# Sequence changes in a minibinder against a Paenibacillus IDEAL domain-containing protein

The target is an IDEAL domain-containing protein from Paenibacillus.

Target sequence: MNTSSDLTLWMTEFLRSTDQHKKLLIQEARSLADAVLLDSIRFHLALRDKLHLLQTSGNEPYSSIHNAQAS

Starting minibinder: PNEAEEIIEEASEAFNKLLKPVKEAGDEDEEDIAEFIDRAIEMLEDLVDDLIDRVGPEDDPEVIEQIEETIEKATLIHFMIKKAKRQQ

A model of the two together, with the target as the first chain:
Amino acid sequence: MNTSSDLTLWMTEFLRSTDQHKKLLIQEARSLADAVLLDSIRFHLALRDKLHLLQTSGNEPYSSIHNAQAS
Amino acid sequence: PNEAEEIIEEASEAFNKLLKPVKEAGDEDEEDIAEFIDRAIEMLEDLVDDLIDRVGPEDDPEVIEQIEETIEKATLIHFMIKKAKRQQ
Repeated sequence: MNTSSDLTLWMTEFLRSTDQHKKLLIQEARSLADAVLLDSIRFHLALRDKLHLLQTSGNEPYSSIHNAQAS
Repeated sequence: PNEAEEIIEEASEAFNKLLKPVKEAGDEDEEDIAEFIDRAIEMLEDLVDDLIDRVGPEDDPEVIEQIEETIEKATLIHFMIKKAKRQQ
């Protein structure tokens, strides 16, 4: 019961899921304790985190006190 | 935006070229397969990281979506490479 297509399908659904659903799928992956699956999830999250950091630092990486505008 | 799209396509082609020897080698030479897998993982990480750095902080939703799709593709390739390495 260890077909690679099952885990590949799982990963595909994980990637297409919303961030909220991804949190549930990550907890499921931790329960399975599958090292390959967890490594790929960590790889994904690291890249997403880097992308998000670059998006927020596009104008300046630091939102300084004087740059704290309401809108 | 043309630069981001070109980088994304180059990354995808490089991933496919690295995976091709893994598929063709099968189980004939485990050490050669492991070496290709390790190199593919390193190149995948470097290419995606370089893609994000070269595109930079982009507020264009179309470019961000393309980068997200590339990250999803890279994650799937990473998983398939790691899975193939474990089966070796």

All structures and effects on binding described here are computational predictions, not measurements.

## 1. Ile52Phe and Lys83Tyr

Ile52Phe with Lys83Tyr is predicted to be advantageous, and the mutant becomes the running best. In binder helix 2, Ile52 touches target Lys50 and Leu54; the larger Phe also reaches Leu47 and Leu51, plausibly covering this hydrophobic patch better. In helix 3, Tyr83 keeps the contact with target Ser4 and adds Leu7. Binder Glu58 also gains a backbone hydrogen bond to target Leu54. Either change could be responsible.

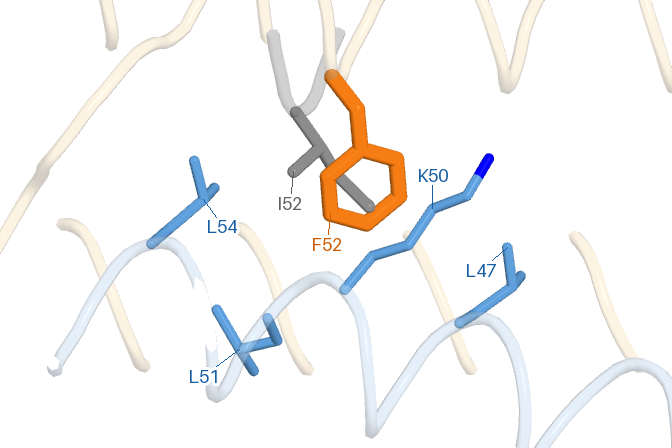
Ile52Phe beside target Leu47, Lys50, Leu51 and Leu54, with the old side chain gray, the new one orange and target residues blue. Each close-up shows one of several predicted models, with close polar atoms joined by dashes; some don't hold up in repeat predictions, and the text doesn't count them.

## 2. Pro57Asp and Tyr83Val

Pro57Asp with Tyr83Val is predicted to be tolerated, and the running best stands. Loop residue 57 only grazes target Leu54 in either form. Val83 gives up Leu7 and merely brushes Ser4 and Val36 of the target. The ring at 83 thus appears dispensable, hinting that Phe52 matters more in mutant 1.

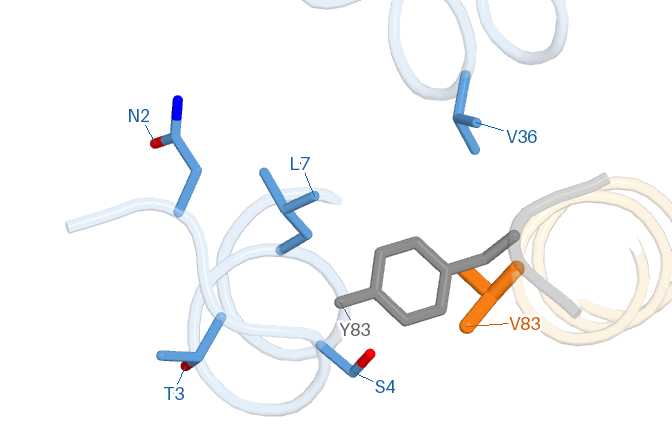
Tyr83Val near target Ser4, Leu7 and Val36.

## 3. Glu30Ala and Phe52Lys

With Glu30Ala and Phe52Lys, computed binding goes down sharply, and no reliable complex is modelled. Loop residue Glu30 has no stable target contact to lose, so Lys52 is the likelier cause. It replaces a ring lying against the target's leucines with a positive charge near target Lys50.

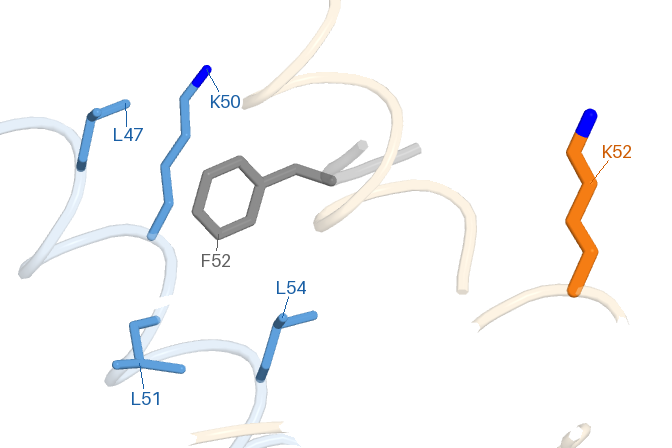
Phe52Lys overlaid on the earlier pose, with target Leu47, Lys50, Leu51 and Leu54.

## 4. Glu68Met and Ile71Trp

Glu68Met with Ile71Trp is predicted to be severely damaging, leaving the binder's placement uncertain. In the running best, both helix 3 residues touch target Leu51, and Ile71 also meets Leu47. Trp may be too bulky for this space, although its effect is not separated from that of Met68.

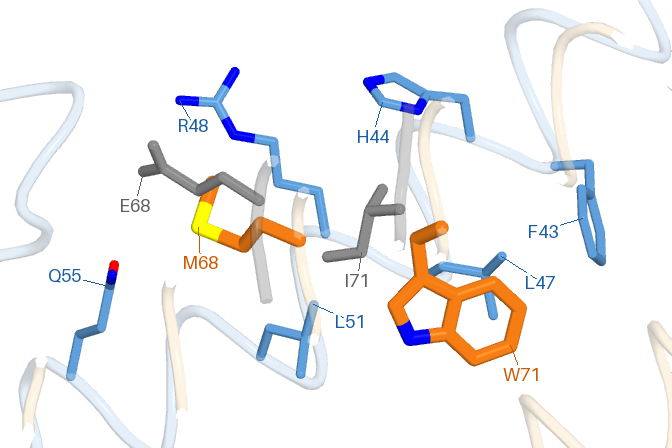
Ile71Trp and Glu68Met near target His44, Leu47 and Leu51.

## 5. Ala74Tyr and His78Val

Computed binding goes down steeply with Ala74Tyr and His78Val, and no dependable pose emerges. In helix 3, Ala74 lies just within reach of target Phe43 and Leu47, while His78 rests against Asp39, Ser40 and Phe43 and hydrogen-bonds to Ser40. Tyr may crowd the first site, and Val may underfill the second.

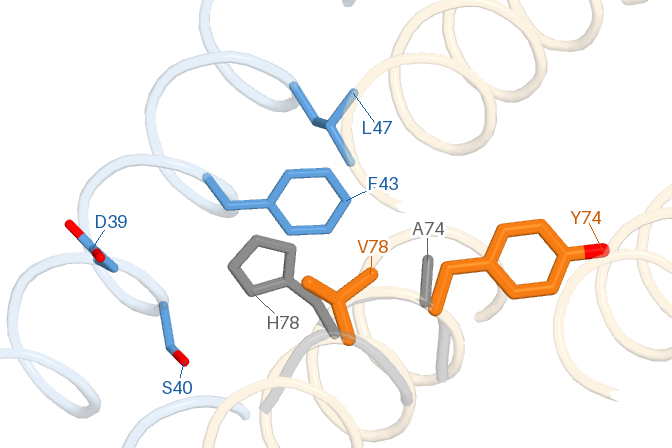
His78Val and Ala74Tyr with target Asp39, Ser40, Phe43 and Leu47.

## 6. Ala74Leu and Arg86Asn

The combination of Ala74Leu and Arg86Asn is predicted to be damaging. Leu74 engages target Phe43 and Leu47 no better than Ala. Near the end of helix 3, neutral Asn86 still touches target Val36 but loses the salt bridge to Asp34. Binder His78 also leaves target Ser40, and Glu58 loses its hydrogen bond. The missing charge pair or extra bulk at 74 could explain the decline.

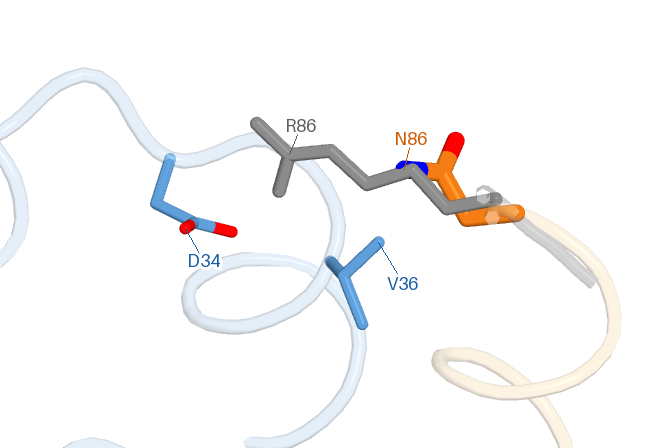
Arg86Asn beside target Asp34 and Val36.

## 7. Glu72Asp and Tyr83Trp

Glu72Asp and Tyr83Trp leave computed binding essentially unchanged, and neither is retained. The shorter Asp72 in helix 3 still reaches target Leu15. Trp83 adds target Thr3 to Ser4 and Leu7, but wider coverage of the target's N-terminal end brings no evident benefit.

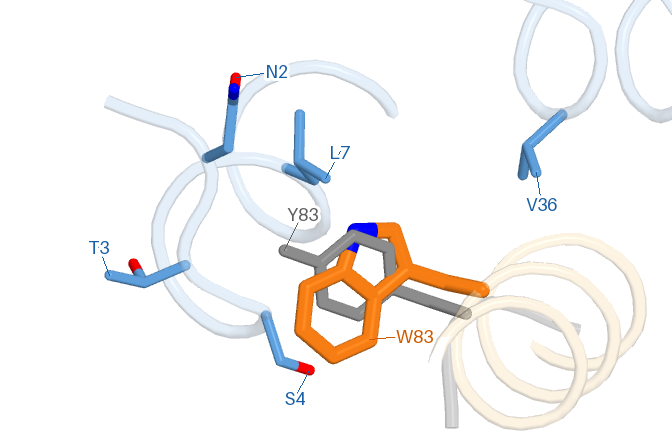
Tyr83Trp with target Thr3, Ser4 and Leu7.

## 8. Val55Thr and Glu58Asp

For Val55Thr with Glu58Asp, computed binding goes down. Thr55 in helix 2 makes fuller contact with target Leu54 than Val does, but loop residue Asp58 loses the backbone hydrogen bond to it. Farther away, binder His78 and Phe79 lose their hydrogen bonds to target Ser40, suggesting a shift of the whole binder.

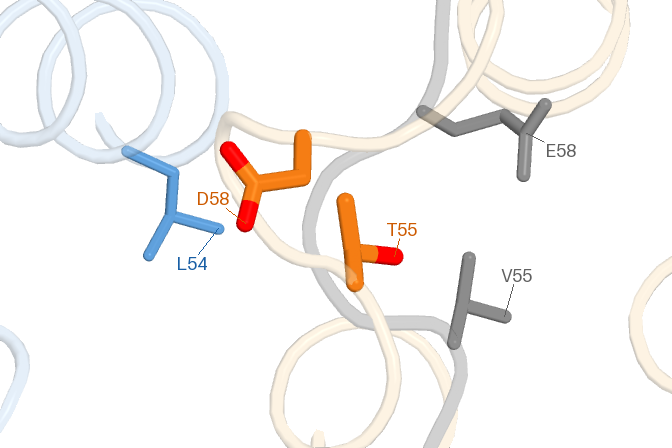
Glu58Asp and Val55Thr near target Leu54, with the old binder overlaid on the new pose.

## 9. Phe52Gly and Ile71Val

Phe52Gly with Ile71Val is predicted to be highly damaging, and the binder has no well-defined placement. Both original side chains cover target Leu47 and Leu51. Gly removes the ring and can destabilize a helix, while Val shortens the other side chain, so together they probably leave the leucine patch poorly covered.

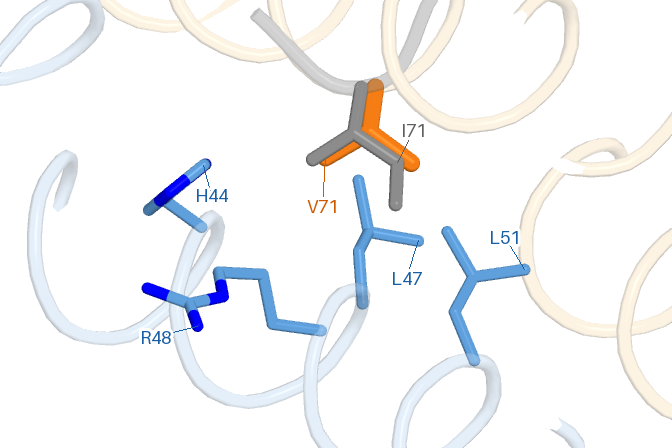
Ile71Val with target His44, Leu47 and Leu51.

## 10. Phe79Arg and Tyr83Val

Phe79Arg and Tyr83Val send computed binding far down, with no trustworthy complex. Because Val83 is tolerated in mutant 2, Arg79 is the probable cause. Phe79 in helix 3 nestles among target Leu7, Thr8, Val36 and Ser40, a largely nonpolar site where a charge would be costly to bury.

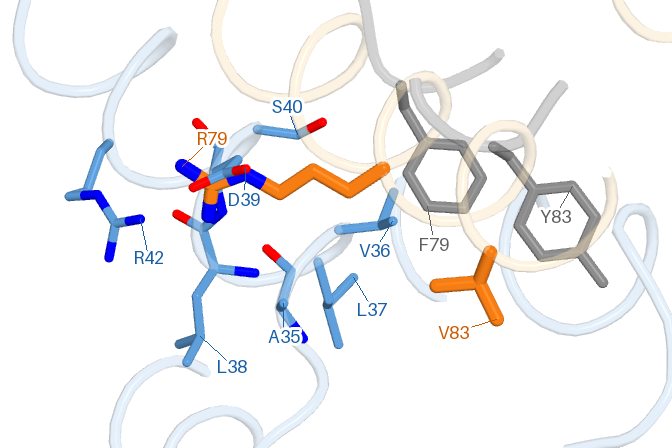
Phe79Arg and Tyr83Val overlaid on the earlier pose, near target Val36, Leu37 and Ser40.

## 11. Glu58Thr and Ile67Trp

Glu58Thr with Ile67Trp is predicted to be tolerated, without displacing the running best. Thr58 only skims target Leu54 and Gln55, so the backbone hydrogen bond appears not to be essential. Trp67 in helix 3 touches target Leu51 as Ile does, while binder Ile64 and Glu68 lose that contact.

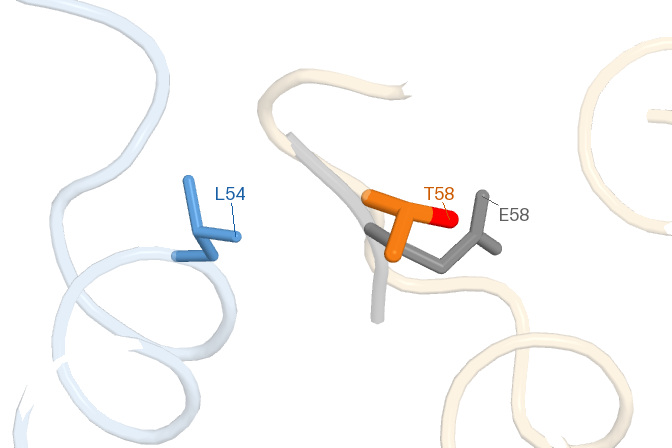
Glu58Thr beside target Leu54.

## 12. Glu58Trp and Tyr83Pro

Computed binding goes down when Glu58Trp is paired with Tyr83Pro. Trp58 trades the backbone hydrogen bond for contact with target Leu51 and Leu54. Pro83 touches target Val36 instead of Ser4 and Leu7. Since Val and Trp are tolerated at 83, distortion of helix 3 by proline is a plausible cause, though Trp58 may contribute.

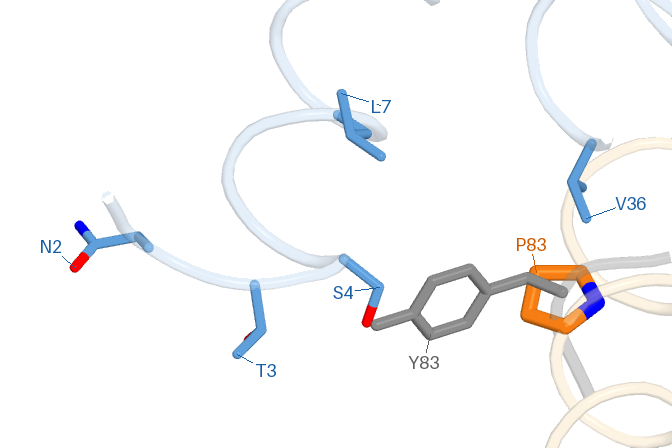
Tyr83Pro near target Ser4, Leu7 and Val36.

## 13. Ile71Lys and Glu72Ser

Ile71Lys with Glu72Ser is predicted to be very damaging, and no convincing pose remains. Lys would bring a charge to where Ile71 meets target Leu47 and Leu51, and Ser72 may fall short of target Leu15. Every mutant that alters Ile71 fares badly, which suggests a demanding site, although each carries a second change.

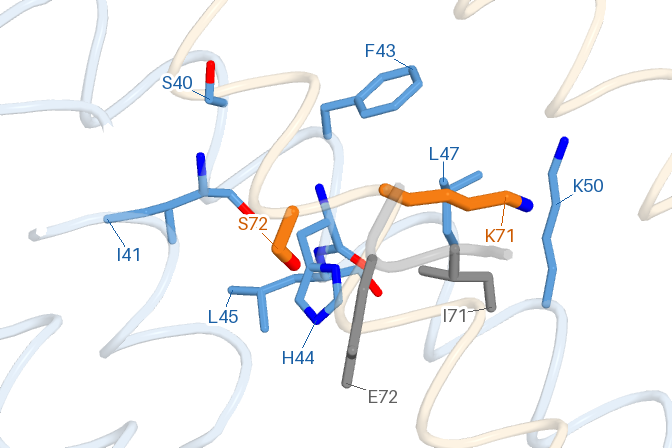
Ile71Lys and Glu72Ser overlaid on the earlier pose, near target Phe43, His44 and Leu47.

## 14. Leu76Met and His78Phe

With Leu76Met and His78Phe, computed binding goes up, giving a new running best. Met76 in helix 3 keeps target Met11 but loses Leu15. Phe78 retains the contacts with target Asp39, Ser40 and Phe43 without the hydrogen bond to Ser40, and binder Lys82 settles against Asp39. A more hydrophobic ring may suit Phe43 better, though Met76 could share the credit.

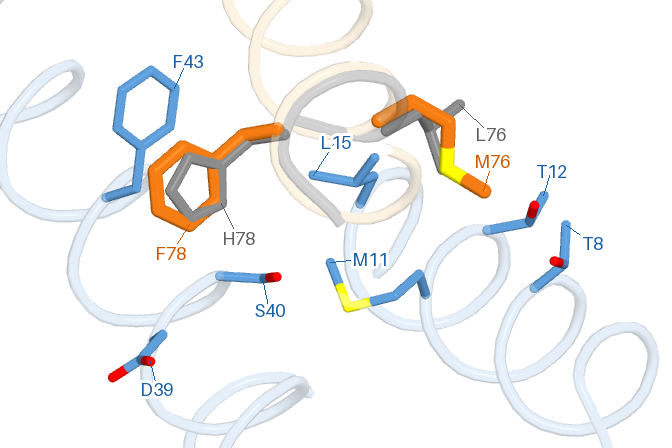
His78Phe and Leu76Met with target Met11, Leu15, Asp39, Ser40 and Phe43.

## 15. Lys17Arg and Ile37Leu

Lys17Arg with Ile37Leu is predicted to be advantageous, and both changes are carried forward. Neither position, in helices 1 and 2 respectively, touches the target consistently before or after. Contacts do not explain the gain, which may arise within the binder's own fold.

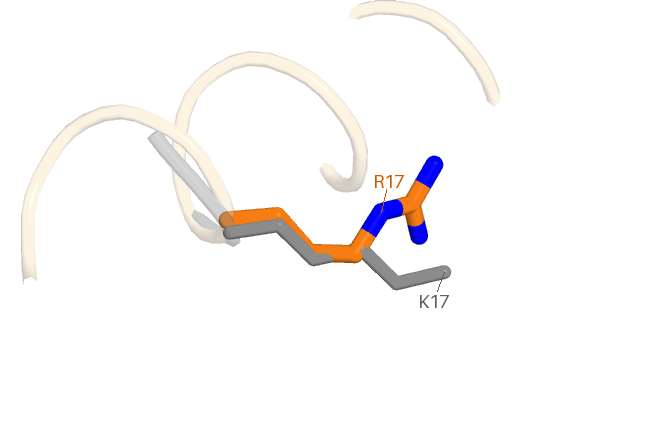
Lys17Arg, with no target residue close enough to be drawn.

## 16. Glu45Phe and Val48Ile

Glu45Phe and Val48Ile are predicted to be tolerated, and the running best is unchanged. In helix 2, Phe45 engages target Phe43 more fully than Glu, and Ile48 adds Phe43 to its Leu47 contact. Binder Leu44 meanwhile loses Phe43, so the contacts may largely be redistributed.

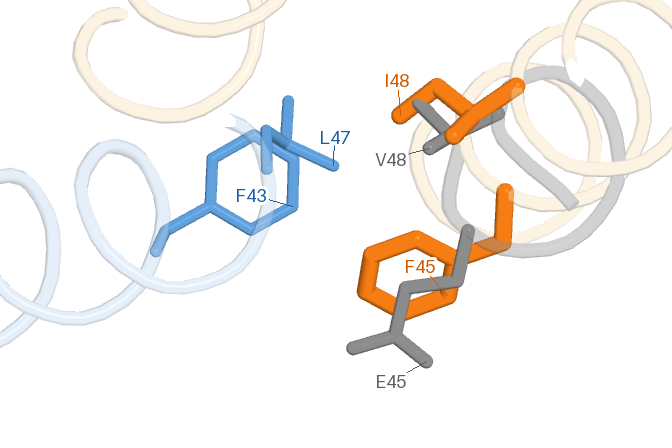
Val48Ile and Glu45Phe with target Phe43 and Leu47.

## Final design and target preferences

The best design overall is mutant 15, which carries Lys17Arg, Ile37Leu, Ile52Phe, Leu76Met, His78Phe and Lys83Tyr. Its interface is modelled with confidence, and its computed binding is far above that of the starting design.

Final sequence: PNEAEEIIEEASEAFNRLLKPVKEAGDEDEEDIAEFLDRAIEMLEDLVDDLFDRVGPEDDPEVIEQIEETIEKATMIFFMIKYAKRQQ

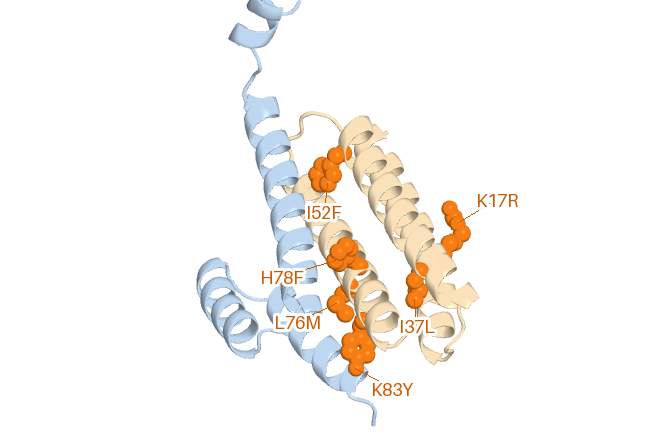
The final complex, with the target pale blue, the binder pale orange and side chains that differ from the start shown as orange spheres.

The predictions favor hydrophobic coverage of the target's helices by binder helices 2 and 3. Target Leu47, Leu51 and Leu54 are best served by an aromatic ring at binder position 52 and a medium-sized aliphatic residue, Ile, at 71. Binder Phe78 suits the surface around target Phe43, and Phe79 fits among Leu7, Thr8, Met11 and Val36. Beside them, binder Met76 meets target Met11 and Leu15 in the final model, and Thr75 hydrogen-bonds to His44.

Charges are favored where they find partners: binder Asp49 with target Lys50, Lys82 with Asp39, and Arg86 with Asp34. Of these, only Arg86 is varied. Binder positions 45, 48, 57 and 67 appear permissive, as does 83 apart from proline.

With the caveat that changes are tested in pairs, the predictions argue against charge at 52, 71 or 79, smaller side chains at 52, 71 or 78, and added bulk at 71 or 74. Extra contacts alone do not reliably raise computed binding.